The target is a RidA family protein from Acetobacteraceae.

Target sequence: MISGTFAPAAIEHRAPLNRPREVRVRRVTGFDRSRNGFSRRLSDQCRQALRNGADSLATAGLSMQDVVRVVYLVRDADAFPACFPFLRDAFGEARPAATLRFVDGFDVDGMQIELELFARAGVSEPDRGTRLRDD

Starting nanobody, numbered sequentially along the chain: QVQLVESGGGLVQAGGSLRLSCAASGSISRFSIMGWYRQAPGKQRELVATINGKVKTKYADSVKGRFTISRDNAKNTVYLQMNSLKPEDTAVYYCRHEAMPEGGLADYWGQGTQVTVSS

Structure prediction before any mutation:
Amino acid sequence: MISGTFAPAAIEHRAPLNRPREVRVRRVTGFDRSRNGFSRRLSDQCRQALRNGADSLATAGLSMQDVVRVVYLVRDADAFPACFPFLRDAFGEARPAATLRFVDGFDVDGMQIELELFARAGVSEPDRGTRLRDD
Amino acid sequence: QVQLVESGGGLVQAGGSLRLSCAASGSISRFSIMGWYRQAPGKQRELVATINGKVKTKYADSVKGRFTISRDNAKNTVYLQMNSLKPEDTAVYYCRHEAMPEGGLADYWGQGTQVTVSS
Repeated sequence: MISGTFAPAAIEHRAPLNRPREVRVRRVTGFDRSRNGFSRRLSDQCRQALRNGADSLATAGLSMQDVVRVVYLVRDADAFPACFPFLRDAFGEARPAATLRFVDGFDVDGMQIELELFARAGVSEPDRGTRLRDD
Repeated sequence: QVQLVESGGGLVQAGGSLRLSCAASGSISRFSIMGWYRQAPGKQRELVATINGKVKTKYADSVKGRFTISRDNAKNTVYLQMNSLKPEDTAVYYCRHEAMPEGGLADYWGQGTQVTVSS
């Protein structure tokens, strides 16, 4: 008789996913469809990138408030602080961790900033009686 | 963690000058917005001046031409030169730094220094 019984344990990999779901949005740029291109100023590109990132997260049912880490690739280090008001407005109380990298340039002319967003949704820990777990 | 210490405040006659200093202790990114705000009794805290990078400055209309903000990145210090002082400049002056450490965007305030301008 055919002995395919050992594989059934793998068939039950509908194991519960108690870990928070992580959503990674890569290559978030300041491309502006209304102008078919990039704004001249870094801060305007940053503002558009934040909007584009929020739109991408929304397709997964998430918002910028769910972002826990951002990787910033920025061409002009001295110009980057001009982005701070827009970052504060976009993330509010989320206060994601930041990895900041300065680059010499991008493959696309006029591009000055690229983001990668890491968002989390779902449970933070298994249900072990949360009140009894205050250690 | 960054601590900001303002100094240089005091009592001065109208028409006089003061120079405020704000020294940052601790590790801060050189990529920060530094600035001065002030609050008179019973009023909201208001922007006086900010500096981003070496020379990109912004001033409140009420102080343009009289106040000059500058920074010394080697000393982690921002300055406010206040000339032609008026009684309405009387306030507590606060230093602010806004920076991007690894923990994310952060905002730091000093404890303030009193400036009193007498007529």

All structures and effects on binding described here were computed, and none was measured.

## Variant 1: E102G

E102G removed an acidic side chain from CDR3. The contacts of Glu102 were unknown, because the starting nanobody could not be placed reliably on the target. The replacement was predicted to reduce affinity, and the starting design remained the reference, the best design so far. The variant had no reliable placement either, leaving no contacts to explain the loss.

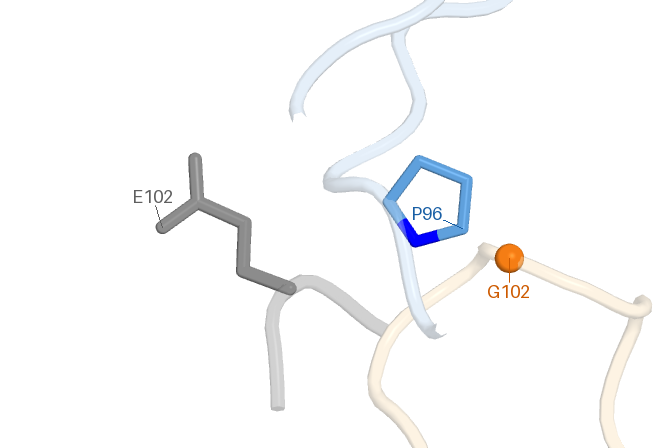
E102G near target Pro96, with the old binder laid onto the new pose, the old side chain in gray, the new residue in orange and the target in blue. Each close-up shows one of several predicted models, with close polar atoms joined by dashes; a bond that most other predictions lack is treated as absent in the text.

## Variant 2: N52S

N52S shortened Asn52 in CDR2, whose contacts were likewise uncertain. In the prediction, this variant seemed to bind about as strongly as the reference, and it was not kept. Ser52 only grazed target Pro81, probably offering too little surface to matter.

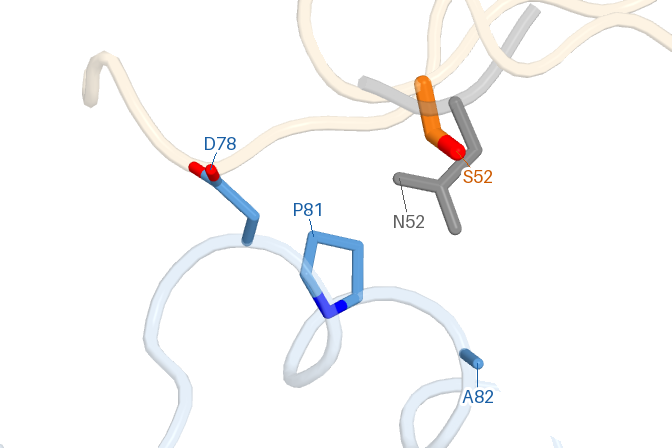
N52S with target Asp78, Pro81 and Ala82.

## Variant 3: N52T

N52T put a β-branched residue in place of the same asparagine. For this binder, the computed association was favored over the reference, and the replacement was carried forward. Thr52 packed against target Pro81. Threonine differs from serine by one methyl group, which plausibly gave the nonpolar proline ring something to rest on.

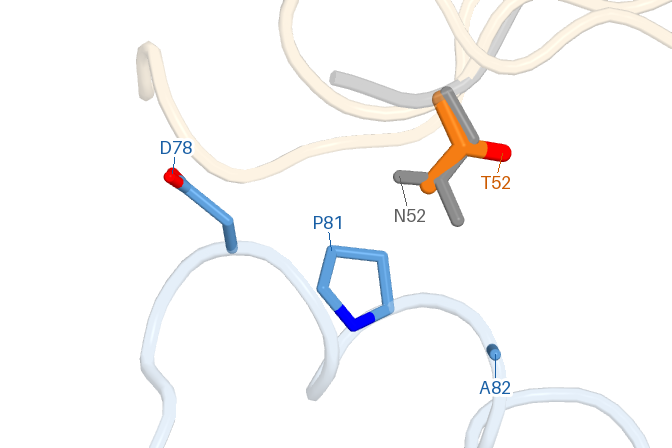
N52T with target Asp78, Pro81 and Ala82.

## Variant 4: M100L + D107S

Both replacements lay in CDR3. Met100 had packed against target Tyr72, Phe80, Phe84 and Ala98, while Asp107 had formed a salt bridge with target Arg88. Predicted binding was enhanced, and the double mutant became the reference.

The binder's Leu100 kept the methionine's partners and added target Leu87, whereas Ser107 made no lasting contact. A branched, less flexible side chain may have suited this hydrophobic pocket better, although the two replacements could not be credited separately. The pair came out ahead even without the salt bridge.

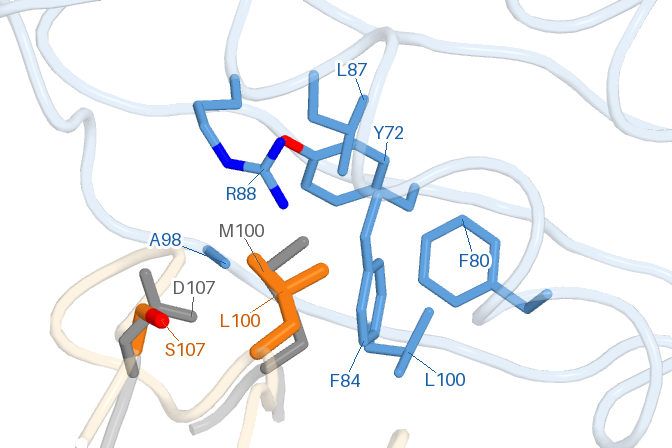
M100L + D107S with target Tyr72, Phe80, Phe84, Leu87, Arg88, Ala98 and Leu100.

## Variant 5: S32N

Ser32, in CDR1, had only brushed target Pro81 and Phe84. Given S32N, the model expected greatly improved binding, and the replacement was kept.

Asn32 touched the same residues just as lightly, but contacts appeared elsewhere. The binder's Arg30 formed a salt bridge with target Asp78, its Ile33 packed on target Pro85, and its Arg96 lay against target Arg88. I suspect the asparagine acted indirectly, favoring a loop shape that seated its neighbors better.

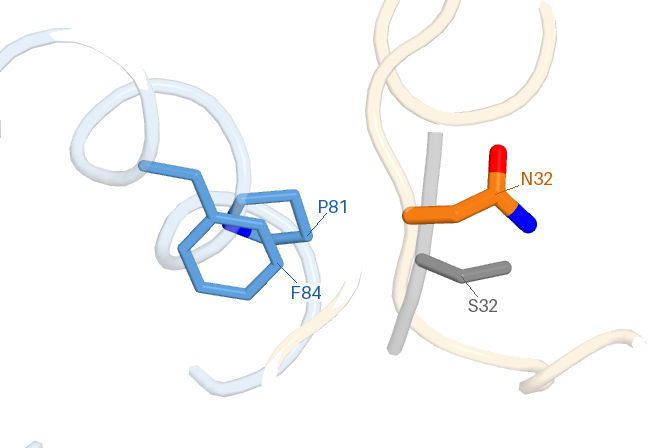
S32N with target Pro81 and Phe84.

## Variant 6: F31P + G104D

Phe31 in CDR1 had packed on target Ala77 and Phe102, and Gly104 in CDR3 had skimmed the target from Arg95 to Ala98. The F31P + G104D variant showed much poorer predicted binding and was discarded.

It no longer had a well-defined binding mode. Proline removed an aromatic contact and constrained the backbone, while aspartate added bulk and charge where CDR3 ran close to the target. Either could have been responsible.

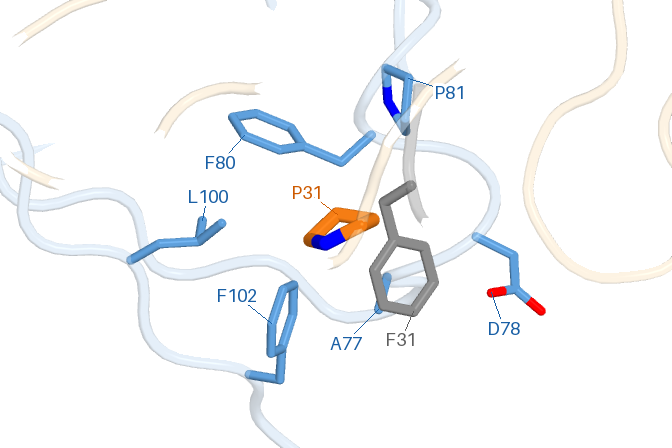
F31P with target Ala77, Asp78, Phe80, Pro81, Leu100 and Phe102.

## Variant 7: P101T

Pro101, in CDR3, had made only marginal contact with target Ala98. P101T was predicted to reduce affinity sharply, so the proline stayed.

Thr101 kept that marginal contact, but the binder's Ile33, Glu98 and Leu100 lost their packing on target Pro85, Arg88 and Leu87, respectively. Losses so widely spread suggested that the proline's rigidity had held the loop in register.

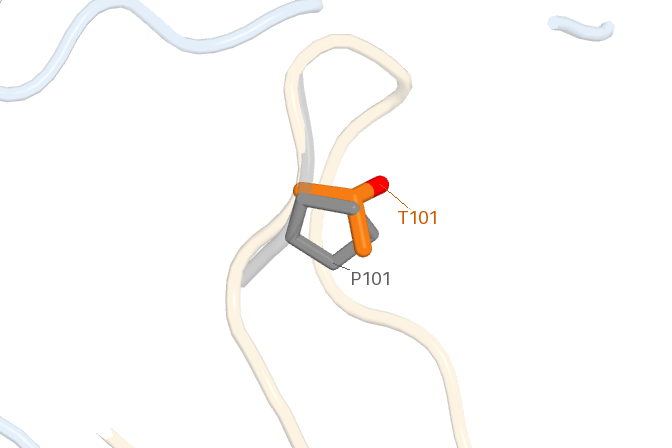
Close-up of P101T, with no target residue near enough to be drawn.

## Variant 8: G103A

G103A added a methyl group to Gly103 in CDR3, which had lightly touched target Arg95, Pro96 and Ala97. The variant seemed, by computation, to bind far less strongly than the reference and was dropped. It could not be placed with confidence. The loop may have needed a backbone conformation accessible mainly to glycine, or there may have been no room for a side chain.

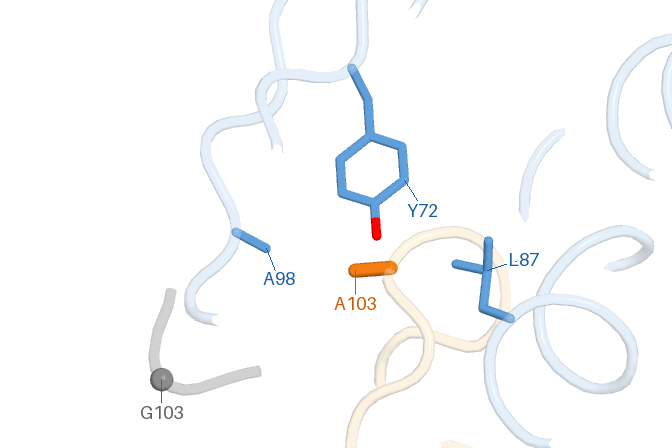
G103A laid onto the earlier design's pose, with target Tyr72, Leu87 and Ala98.

## Variant 9: L100W

The binder's Leu100 had sat among target Tyr72, Phe80, Phe84, Leu87 and Ala98. With L100W, the modelled association was strongly disfavored, and leucine was retained.

Trp100 touched all these residues and target Leu100 as well, but the backbone hydrogen bond between binder Glu102 and target Ala98 disappeared. The bulky indole probably pushed the loop away from the target's strand, so the extra contact came at too high a price.

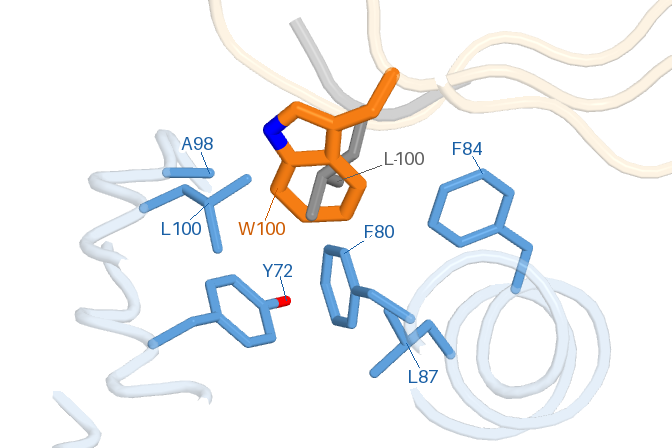
L100W with target Tyr72, Phe80, Phe84, Leu87, Ala98 and Leu100.

## Variant 10: N32V + L100K

This variant replaced Asn32, which had grazed target Pro81 and Phe84, together with the leucine in the hydrophobic pocket. Predicted binding was greatly diminished, and the reference stood.

No dependable pose emerged. Burying lysine's charge among aromatic and aliphatic side chains should be costly, but valine could also have disturbed CDR1, and the two effects were not separable.

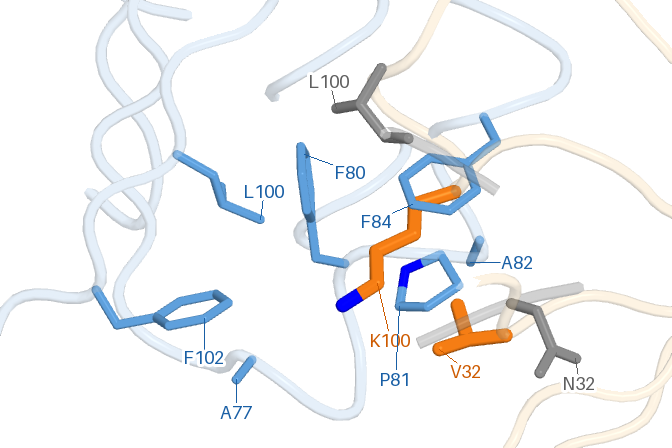
N32V + L100K laid onto the earlier design's pose, with target Ala77, Phe80, Pro81, Ala82, Phe84, Leu100 and Phe102.

## Variant 11: I33R + G104L

Ile33 in CDR1 had packed on target Pro81, Phe84 and Pro85, and Gly104 had lain lightly along target Arg95 to Ala98. Given I33R + G104L, the model expected much weaker binding, and neither replacement was kept.

The variant's position on the target was uncertain. Arginine would be a poor match for that nonpolar helical face, and leucine might have crowded CDR3. Both replacements of Gly104 came with a second change, so the need for glycine there remained unproven.

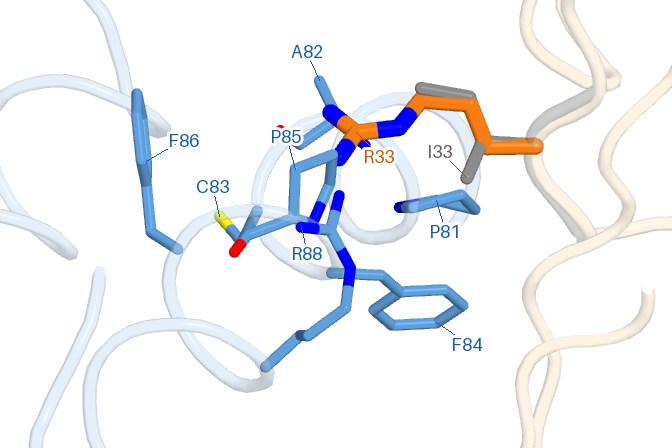
I33R laid onto the earlier design's pose, with target Pro81 through Phe86 and Arg88.

## Variant 12: F31Y + L100P

F31Y added a hydroxyl to the ring that had rested on target Ala77 and Phe102, while L100P replaced the leucine in the pocket. The variant showed far poorer computed binding and was set aside.

There was no trustworthy pose to inspect. Proline seemed the likelier cause, since it would reach less deeply into the pocket and restrict the backbone, but the tyrosine was never tested alone.

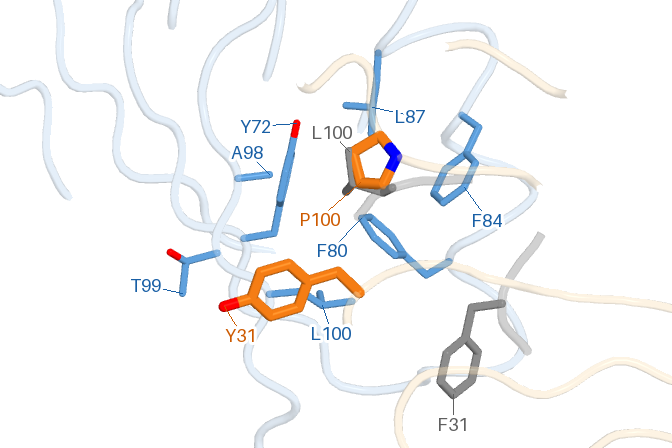
F31Y + L100P with target Tyr72, Phe80, Phe84, Leu87, Ala98, Thr99 and Leu100.

## Variant 13: E102F

The binder's Glu102 had formed a backbone-to-backbone hydrogen bond with target Ala98. E102F was predicted to reduce affinity severely and was not adopted.

The variant lacked a convincing pose. Phenylalanine can make the same backbone bond, so the known contact did not explain the loss. Since glycine had also fared worse here, in the starting design, glutamate may have helped the loop's shape or solvation.

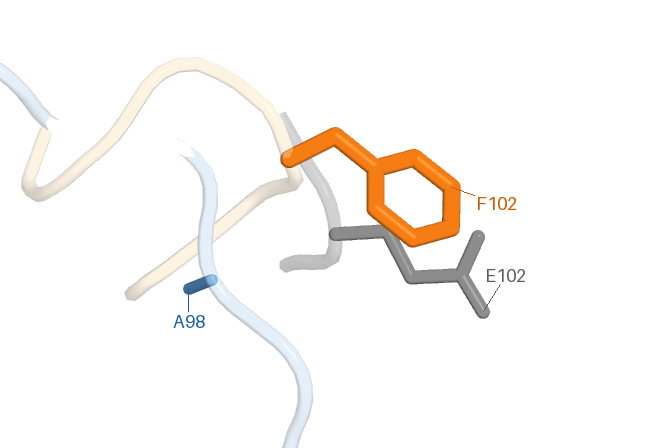
E102F with target Ala98.

## Variant 14: A99E

Ala99, in CDR3, had been in slight contact with target Phe84. The A99E variant seemed to bind more strongly in the prediction and became the new reference.

Glu99 had no more contact with Phe84 than the alanine had. Meanwhile, target Asp78 lost its salt bridge to binder Arg30 and gained packing from binder Lys54. This hinted at a small resettling of the nanobody, though the contacts did not make the gain obvious.

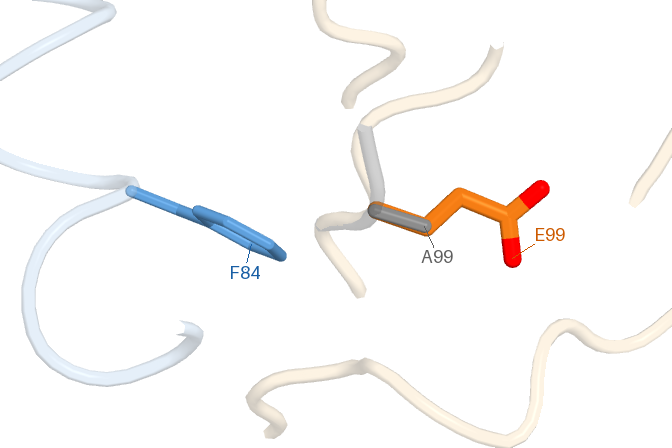
A99E with target Phe84.

## Variant 15: N32T

N32T changed the CDR1 asparagine at the fringe of target Pro81 and Phe84. For this binder, the predicted association was disfavored relative to the reference, so Asn32 stayed.

Thr32 made the same light contacts, which therefore did not account for the difference. Asparagine had now outperformed both serine and threonine, consistent with a role in shaping the loop.

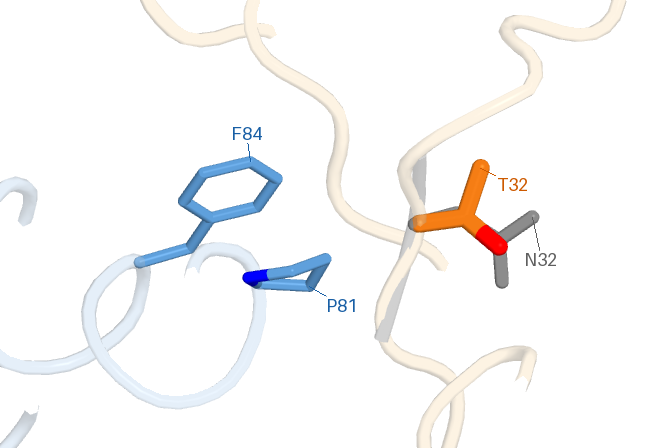
N32T with target Pro81 and Phe84.

## Variant 16: L100Q

In the current reference, the binder's Leu100 packed on target Tyr72, Phe80, Phe84, Leu87, Ala98 and Leu100. With L100Q, modelled binding was greatly diminished, and the replacement was rejected.

Gln100 retained target Phe84, Ala98 and Leu100 but lost Tyr72, Phe80 and Leu87. Glutamine is close to leucine in size, so its polar amide was the probable mismatch with the pocket.

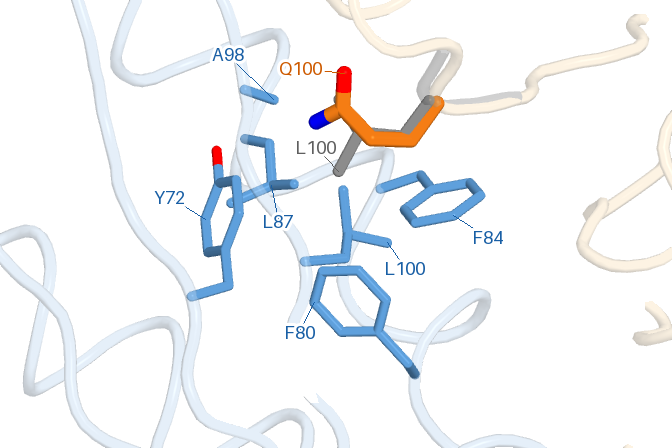
L100Q with target Tyr72, Phe80, Phe84, Leu87, Ala98 and Leu100.

## What the target wants from a binder

The best design was variant 14, carrying S32N + N52T + A99E + M100L + D107S. It had a confidently modelled interface and was predicted to bind far better than the starting nanobody.

Final sequence: QVQLVESGGGLVQAGGSLRLSCAASGSISRFNIMGWYRQAPGKQRELVATITGKVKTKYADSVKGRFTISRDNAKNTVYLQMNSLKPEDTAVYYCRHEELPEGGLASYWGQGTQVTVSS

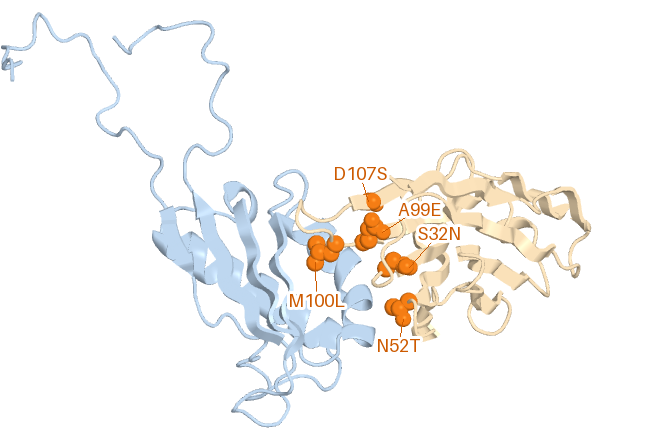
The final complex, with the target in pale blue, the binder in pale orange and the side chains that differ from the start as orange spheres.

The predictions favored a medium-sized hydrophobic anchor at binder position 100, ideally leucine, in the pocket formed by target Tyr72, Phe80, Phe84, Leu87, Ala98 and Leu100. Further nonpolar packing surrounded it: binder Phe31 on target Ala77 and Phe102, Ile33 on target Pro81, Phe84 and Pro85, and the small, branched Thr52 on target Pro81 and Ala82.

In CDR3, they favored keeping Pro101, Glu102 and Gly103, with the backbone of Glu102 bonded to target Ala98. Binder Leu105 packed on target Phe84, Leu87 and Arg88 and hydrogen-bonded through the backbone to target Arg95, while binder Glu98 formed a salt bridge with target Arg88. Neither of these two was varied, nor were binder Arg96 and Lys58, which sat near the like charges of target Arg88 and Arg47. Asn32 and Glu99 were preferred despite making little contact, probably for indirect reasons.

The predictions argued against bulky or polar residues in the pocket, against loosening Pro101, and against adding even a methyl group at Gly103. Lysine or proline at binder position 100 and changes to Phe31, Ile33 or Gly104 also looked risky, although that evidence came only from paired replacements.